Interviewer: The target is a ribosomally synthesized peptide with a nif11-like leader, from Sphingomonadaceae. What chemical problem does its binding site pose?

Designer: It mixes two surfaces. Greasy and aromatic side chains lie on its helices and the loops beside them, and they want shape-matched nonpolar partners. Around them sit acids, an arginine and exposed backbone, which want charge or hydrogen bonds. A binder has to satisfy both at once.

Interviewer: Here are the two chains, each numbered sequentially from its first residue.

Target: MEDRKHIHDFVHRLWQSPELRARFEADAGAVLAEQGFAEAECALLLDGEFPALGELGMHPLAQMVYSLARNPQIADQISFGDYLEDLE
Starting nanobody, the first parent: QVQLQESGGGLVQAGGSLRLSCAASGSIISRGFNGWYRQAPGKQRELVAAIRPDGFTLYANSVKGRFTISRDNAANTVYLQMNSLKPEDTAVYYCNVNYPRGGGRYDNYWGQGTQVTVSS

Predicted starting complex, target first:
Amino acid sequence: MEDRKHIHDFVHRLWQSPELRARFEADAGAVLAEQGFAEAECALLLDGEFPALGELGMHPLAQMVYSLARNPQIADQISFGDYLEDLE
Amino acid sequence: QVQLQESGGGLVQAGGSLRLSCAASGSIISRGFNGWYRQAPGKQRELVAAIRPDGFTLYANSVKGRFTISRDNAANTVYLQMNSLKPEDTAVYYCNVNYPRGGGRYDNYWGQGTQVTVSS
Repeated sequence: MEDRKHIHDFVHRLWQSPELRARFEADAGAVLAEQGFAEAECALLLDGEFPALGELGMHPLAQMVYSLARNPQIADQISFGDYLEDLE
Repeated sequence: QVQLQESGGGLVQAGGSLRLSCAASGSIISRGFNGWYRQAPGKQRELVAAIRPDGFTLYANSVKGRFTISRDNAANTVYLQMNSLKPEDTAVYYCNVNYPRGGGRYDNYWGQGTQVTVSS
């Protein structure tokens, strides 16, 4: 299903880009709309907890990275290897 | 509020083993994940191992097969078993909790760090 790859690609971009994280923090809904997520997908991503992310079919690793990206204190303080590379 | 206390660090010869513990002062384990990070001088903290409430684990490639993360929910404690230690594992090791705070956002809590030094 291409939807999982699209979601995982977004998580990867979110992790790699401080600018995207800042925009997401300021207005998560607007960013999600720009990314082309359906309204139901947006609701689950805005909820942000592991059960909701699991409903999207996100890989557990992607769920963890998303949760780290949603913490404004940590994403600039740590390195988190290339674990998301090639998630499908 | 979560408070974290690491223990178990020290000096060990290459090939040896250490077990790190991270005791948490509150219930932290229901909805987020717990991790061990390490920091060598002049470098960022890097993820070493993580464990989710559902048991999913992740390891840095450099430690796979040598390190094992585990959690004792009744004791509210996370462990890192470190076997076959190498000088390259020398770092300050930090316990971390990434925990949801509502509204789709997360907080991180760090311990004070424990030094691990591996001599050749």

Designer: Everything said here about structure or binding comes from computed models; nothing has been measured. In the starting model, CDR1 and CDR2 cover the target's Phe50, Pro60, Leu61 and Met64. CDR3 runs past its Glu25, Gly48, Ser67 and Arg70, and framework residues reach its Ile78 to Phe80.

Interviewer: Trial 1 is in CDR3. Evaluate Tyr106→His: better binder, worse binder, or equivalent?

Designer: Worse binder, by prediction, so the parent stays. Tyr106 lies against the target's Gly48 and Ser67, and hydrogen-bonds to the backbone of Gly48 and to Arg70 and Asn71. His106 keeps only Ser67, with a hydrogen bond. The likely reason is size: the smaller ring covers less of the surface.

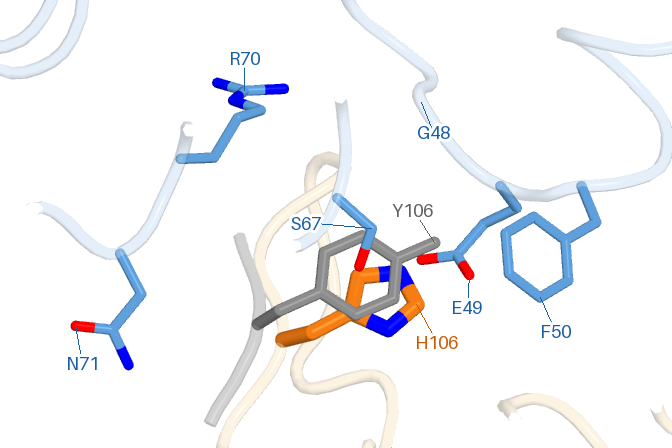
Tyr106→His in close-up, with the old side chain gray, the new one orange and the target's Gly48, Ser67, Arg70 and Asn71 among the residues in blue. These views use one predicted model apiece and draw its polar contacts as dashes; the text counts only contacts that most of the models share.

Interviewer: Trial 2, in CDR2. Claim: the Arg52→Thr variant is a better binder than the parent. Agree or disagree?

Designer: Disagree; it is predicted to bind worse, and the parent is kept. Arg52 lies along the target's Phe50, Pro60 and Met64, and hydrogen-bonds to Gln63 and the backbone of Pro60. Thr52 just grazes Pro60. Threonine is probably too short to do either job.

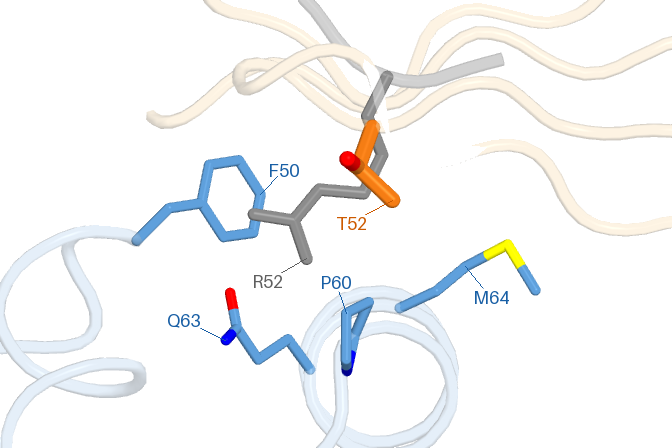
Close-up of Arg52→Thr with the target's Phe50, Pro60, Gln63 and Met64.

Interviewer: Trial 3 returns to CDR3. True or false: with Gly104→Trp, the binder no longer binds the target as well as the parent.

Designer: True; it is predicted to bind less well, and the parent is unchanged. Gly104 offers a backbone hydrogen bond to the target's Arg70. Trp104 instead lies against Phe24, Ala28 and Arg70, while the salt bridge from the binder's Arg31 to the target's Glu49 disappears. The new contact is real in the model, but apparently doesn't repay the disturbance of fitting a large side chain where there was none.

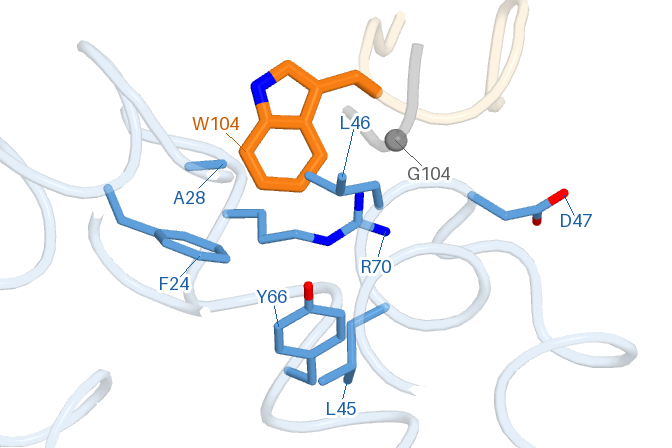
Close-up of Gly104→Trp with target residues including Phe24, Ala28, Asp47 and Arg70.

Interviewer: Trial 4, in CDR1. If Phe33→Leu went into the binder, would the complex with the target be more or less stable?

Designer: Less stable, the models say, so the parent stands. Phe33 sits against the target's Phe50, Met64 and Leu68. Leu33 still meets Phe50 and Met64 but loses Leu68. Leucine is nonpolar too, so the shortfall is probably in size and aromatic surface.

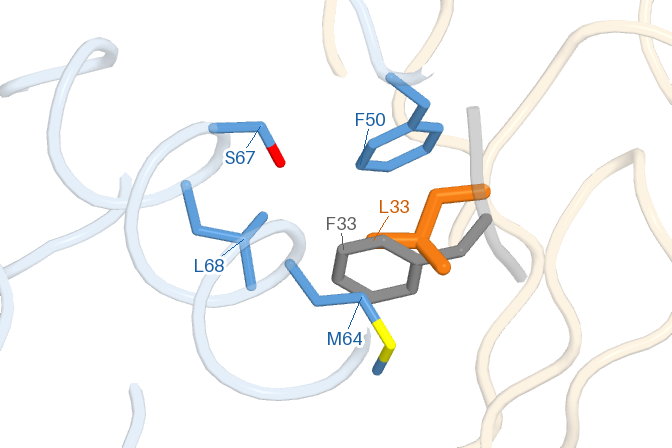
Close-up of Phe33→Leu with the target's Phe50, Met64, Ser67 and Leu68.

Interviewer: Trial 5, at the start of CDR3. Evaluate Asn96→Glu: better binder, worse binder, or equivalent?

Designer: Worse binder, as predicted, and it is not carried forward. Asn96 only brushes the target's Ile74; Glu96 brushes Ile74 and Leu68. Nearby, the binder's Asn98 loses its hydrogen bond to the target's Ser67 and its contact with Leu68. A negative charge beside nonpolar side chains, with no partner of its own, is a plausible cause.

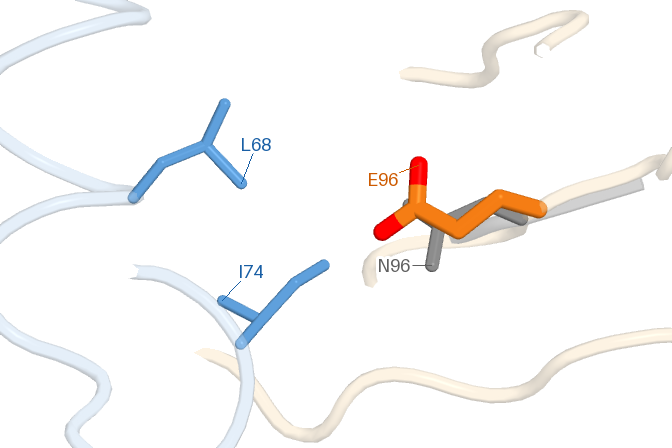
Close-up of Asn96→Glu with the target's Leu68 and Ile74.

Interviewer: Trial 6 is at position 104 again. Claim: the Gly104→Met variant is a better binder than the parent. Agree or disagree?

Designer: Disagree; the prediction is worse binding, and glycine stays in the parent. Met104 reaches the target's Phe24, Ala28, Leu46 and Arg70, but the backbone hydrogen bond to Arg70 goes. So do the Arg31 salt bridge to the target's Glu49 and Asn98's hydrogen bond to its Ser67. As with tryptophan, added nonpolar contact seems not to cover what is lost around it.

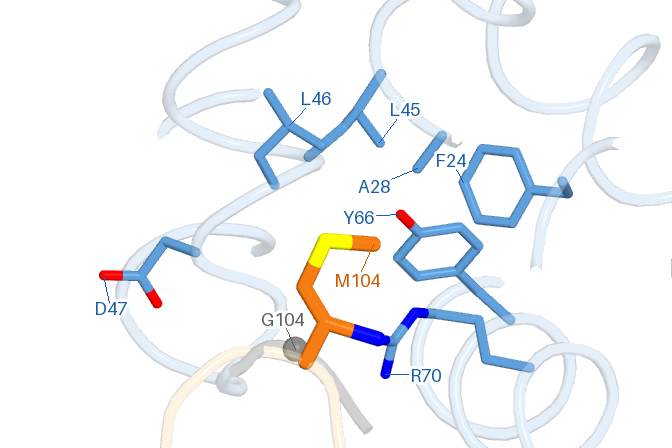
Close-up of Gly104→Met with target residues including Phe24, Ala28, Leu46 and Arg70.

Interviewer: Trial 7, further along CDR3. True or false: with Asp107→Ser, the binder no longer binds the target as well as the parent.

Designer: False; it is predicted to bind better now, and Ser107 enters the parent. The contacts don't explain why: aspartate and serine alike do no more than graze the target's Asn71. The replacement removes a negative charge, but nothing in the model shows how that helps.

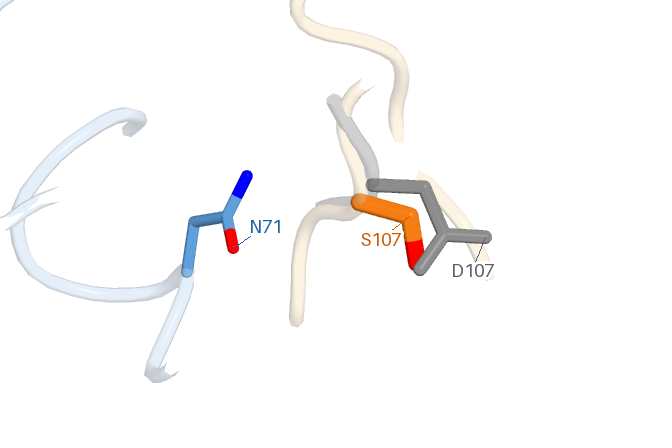
Close-up of Asp107→Ser with the target's Asn71.

Interviewer: Trial 8, on the parent that now carries Ser107. If Gly104→Ala went into the binder, would the complex with the target be more or less stable?

Designer: Much less stable, by prediction, so it is dropped. Ala104 merely skims the target's Asp47, and the backbone hydrogen bond to Arg70 is gone. The Arg31 salt bridge and Leu47's backbone pairing with the target's Ser79 are lost as well. Alanine adds just one methyl group, so bulk alone is a poor explanation. Glycine's unusual backbone freedom may be what matters.

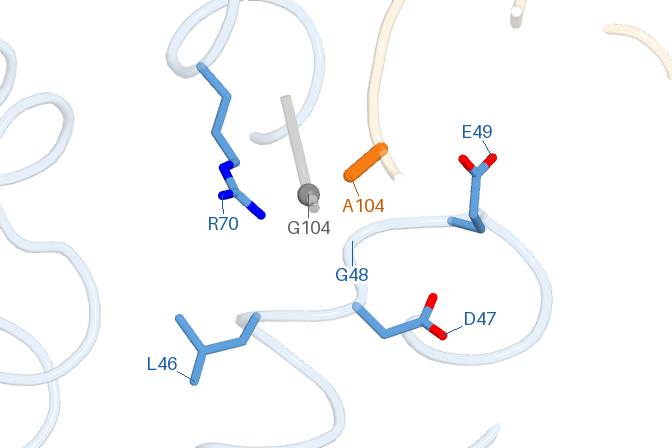
Close-up of Gly104→Ala with target residues including Leu46, Asp47, Gly48 and Arg70.

Interviewer: Trial 9, the next residue along. Evaluate Arg105→Pro: better binder, worse binder, or equivalent?

Designer: Worse binder in the prediction; the parent keeps its arginine. Arg105 forms a salt bridge with the target's Glu25 and hydrogen-bonds to its backbone, though it also sits near the target's Arg70, a like charge. Pro105 holds on to nothing there, and the neighboring Gly104 and Tyr106 each lose a hydrogen bond. Proline's rigid backbone probably disturbs the loop, beyond the loss of the side chain.

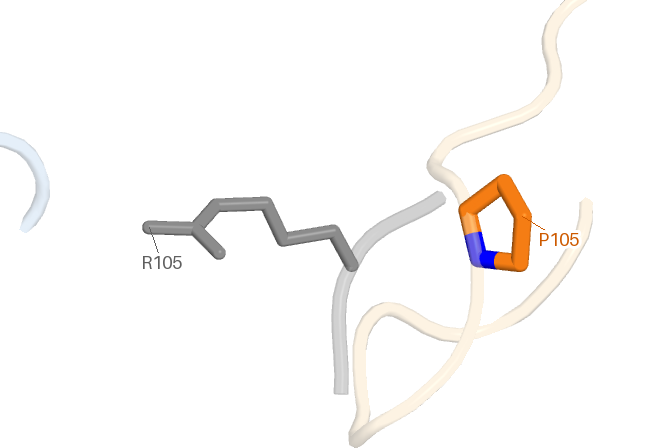
Close-up of Arg105→Pro with the old binder laid onto the new pose; no target residue is close enough to be drawn.

Interviewer: Trial 10, in CDR1. Claim: the Gly32→Val variant is a better binder than the parent. Agree or disagree?

Designer: Disagree; it is predicted to bind far worse, and the parent is retained. Gly32 lightly touches the target's Phe50, while Val32 has no lasting contact. The larger losses are elsewhere: Arg31's salt bridge to the target's Glu49, Leu47's backbone pairing with its Ser79, and Arg52's hydrogen bond to the backbone of its Pro60. A branched side chain probably can't be fitted here without shifting the binder.

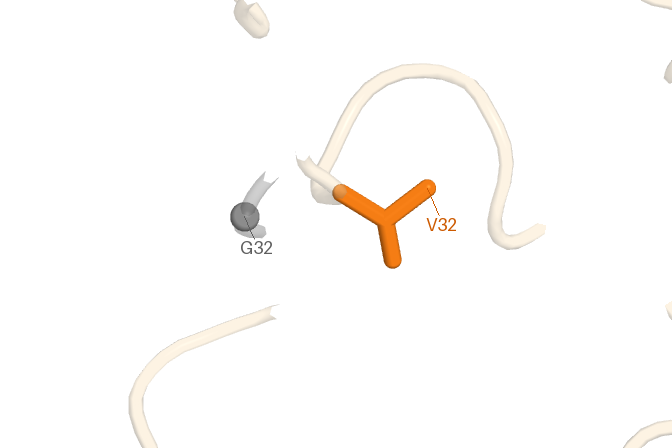
Close-up of Gly32→Val with the old binder laid onto the new pose; no target residue is close enough to be drawn.

Interviewer: Trial 11. True or false: with Gly104→Pro, the binder no longer binds the target as well as the parent.

Designer: True; it is predicted to bind much less well, and goes no further. Pro104 just brushes the target's Arg70, without the backbone hydrogen bond. The links from Arg31 to the target's Glu49 and from Leu47 to its Ser79 break too. Proline is the stiffest replacement for a flexible glycine, which fits the size of the drop.

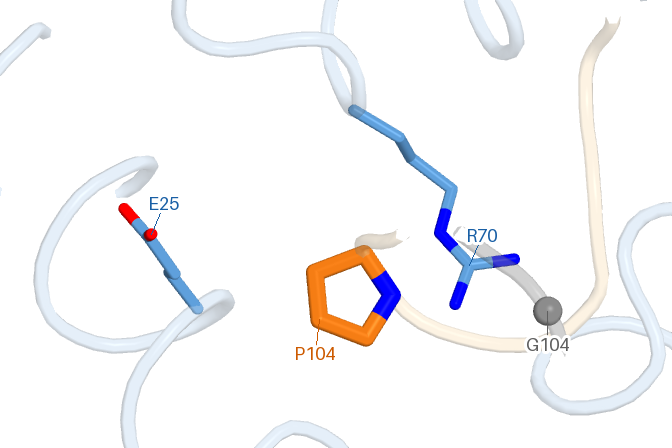
Close-up of Gly104→Pro with the target's Glu25 and Arg70, the old binder laid onto the new pose.

Interviewer: Trial 12. If Gly104→Val went into the binder, would the complex with the target be more or less stable?

Designer: Far less stable, according to the models, so the parent stays put. Val104 also only brushes the target's Arg70, and the backbone hydrogen bond goes. The Arg31 and Leu47 links are lost again, and Phe56 leaves the target's His59. Valine's branched side chain restricts the backbone, which would again cost the freedom glycine has.

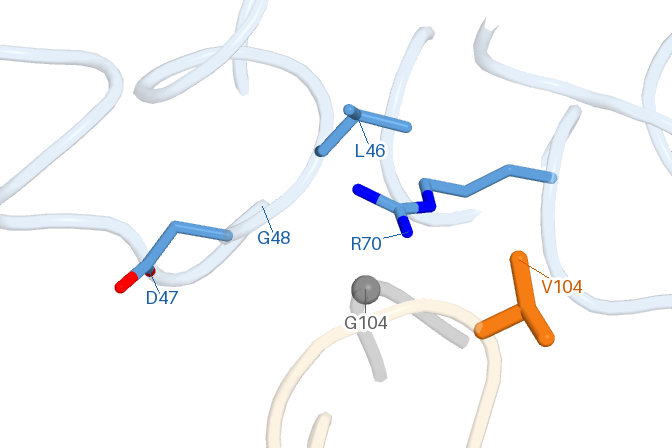
Close-up of Gly104→Val with the target's Leu46, Asp47, Gly48 and Arg70.

Interviewer: Trial 13. Evaluate Gly32→Ser: better binder, worse binder, or equivalent?

Designer: Worse binder, as predicted, though the drop is smaller than with valine here. The parent keeps glycine. Ser32 gives up the light touch on the target's Phe50, and Leu58 loses its contact with Leu61. Even a small polar side chain seems unwelcome, perhaps because a hydroxyl gains nothing beside an aromatic ring.

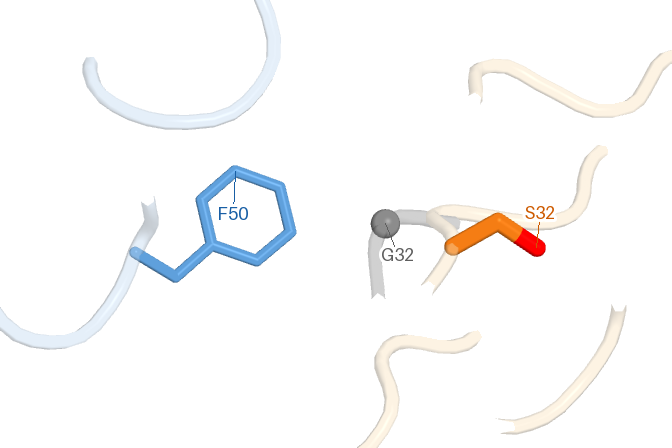
Close-up of Gly32→Ser with the target's Phe50.

Interviewer: Trial 14. Claim: the Gly104→Ile variant is a better binder than the parent. Agree or disagree?

Designer: Disagree; the predicted binding is far worse, and the replacement is discarded. Yet Ile104 keeps the backbone hydrogen bond to the target's Arg70 and adds contact with Ala28 and Leu46. So losing that bond can't be the whole story at this position. Leu47's pairing with the target's Ser79 and Arg105's hydrogen bond to the backbone of Glu25 do go, and restricted backbone freedom remains a fitting inference.

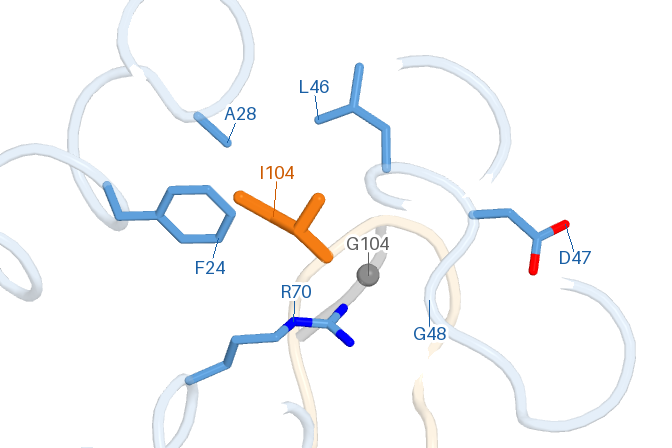
Close-up of Gly104→Ile with target residues including Phe24, Ala28, Leu46 and Arg70.

Interviewer: Trial 15, in CDR2. True or false: with Leu58→Arg, the binder no longer binds the target as well as the parent.

Designer: False; it is predicted to bind better, and Arg58 joins Ser107 in the parent. Leu58 rests against the target's Leu61, Phe80 and Tyr83. Arg58 gives up Phe80 but keeps the other two, adding a salt bridge with Asp86 and a hydrogen bond to the backbone of Asp82. Its long chain can plausibly serve the greasy patch while its charge meets the acid.

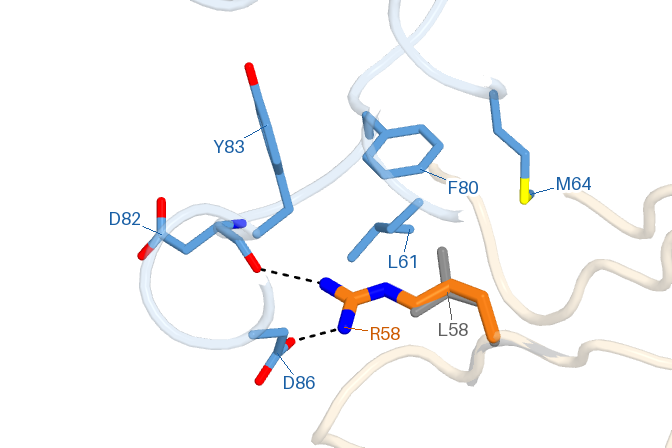
Close-up of Leu58→Arg with target residues including Leu61, Phe80, Asp82, Tyr83 and Asp86.

Interviewer: Trial 16, on the parent with Ser107 and Arg58. If Phe33→Val went into the binder, would the complex with the target be more or less stable?

Designer: Much less stable, the prediction says, so phenylalanine remains in the parent. Val33 still touches the target's Phe50 and Met64 but, like leucine, loses Leu68. Gln44 also leaves the target's Ile78, and Leu47 its backbone pairing with Ser79. Valine is smaller still than leucine, consistent with a pocket that wants a broad aromatic ring.

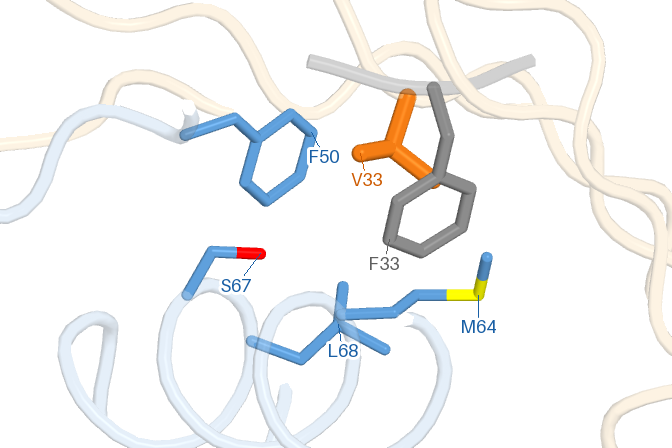
Close-up of Phe33→Val with the target's Phe50, Met64, Ser67 and Leu68.

Interviewer: Trial 17. Evaluate Gly104→Lys: better binder, worse binder, or equivalent?

Designer: Worse binder by a wide margin, in the prediction, and the parent is unchanged. Lys104 hydrogen-bonds to the backbone of the target's Glu25. Against that, Gly104's bond to Arg70, Arg31's salt bridge to Glu49 and Arg58's hydrogen bond to the backbone of Asp82 all vanish. One new polar contact probably can't offset so wide a disturbance.

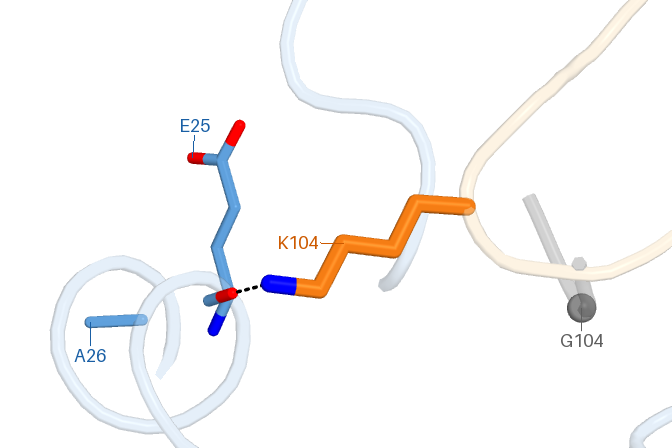
Close-up of Gly104→Lys with the target's Glu25 and Ala26, the old binder laid onto the new pose.

Interviewer: Trial 18. Claim: the Arg105→Met variant is a better binder than the parent. Agree or disagree?

Designer: Disagree; it's predicted to be about equal, so the parent keeps Arg105. Met105 loses the salt bridge and hydrogen bond to the target's Glu25, but lies against its Arg70 and Pro72. Nonpolar contact, and no like charge facing Arg70, may make up for the lost pairing.

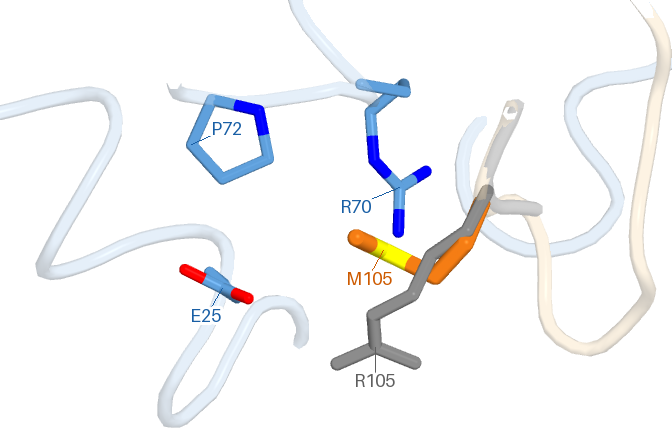
Close-up of Arg105→Met with the target's Glu25, Arg70 and Pro72.

Interviewer: Which design stands as the best overall?

Designer: The parent with Asp107→Ser and Leu58→Arg, predicted to bind far better than the starting nanobody.

Best design: QVQLQESGGGLVQAGGSLRLSCAASGSIISRGFNGWYRQAPGKQRELVAAIRPDGFTRYANSVKGRFTISRDNAANTVYLQMNSLKPEDTAVYYCNVNYPRGGGRYSNYWGQGTQVTVSS

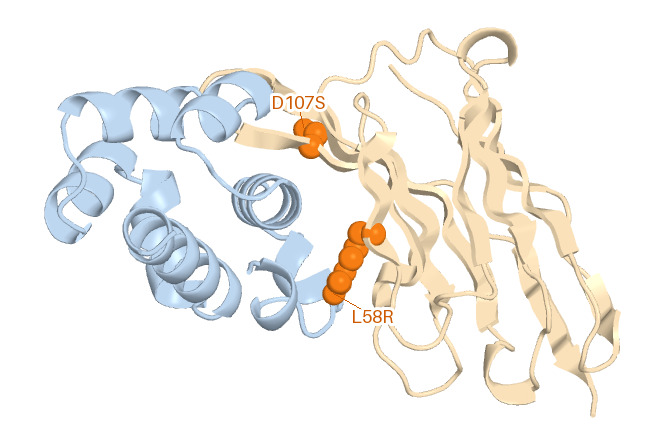
The whole final complex, with the target pale blue, the binder pale orange and the side chains that differ from the start as orange spheres.

Interviewer: What does this target want from a binder?

Designer: The predictions favor a broad aromatic at position 33, against the target's Phe50, Met64 and Leu68; leucine and valine both fall short. They favor a long, positively charged side chain at 52, near Pro60 and Gln63, and another at 58, where arginine reaches Asp86 while still covering Leu61 and Tyr83. Tyrosine suits 106 better than histidine does.

Positions 32 and 104 want glycine. Every replacement tried at either is predicted to be worse, whether small, greasy, rigid or charged, and even when it makes new contacts of its own.

Position 105 is more forgiving: arginine and methionine come out level, so the Glu25 salt bridge looks replaceable, but proline is best avoided. So is an unpaired negative charge at 96, beside Leu68 and Ile74. Serine is favored over aspartate at 107, for reasons the contacts don't show.

Some doubt remains about Arg31 and Leu47. Their links to the target's Glu49 and Ser79 often vanish in the weaker variants, but neither residue was itself replaced, so their own worth is untested. The broader lesson is to judge a replacement by what it does to the whole interface, as well as by the contacts it adds.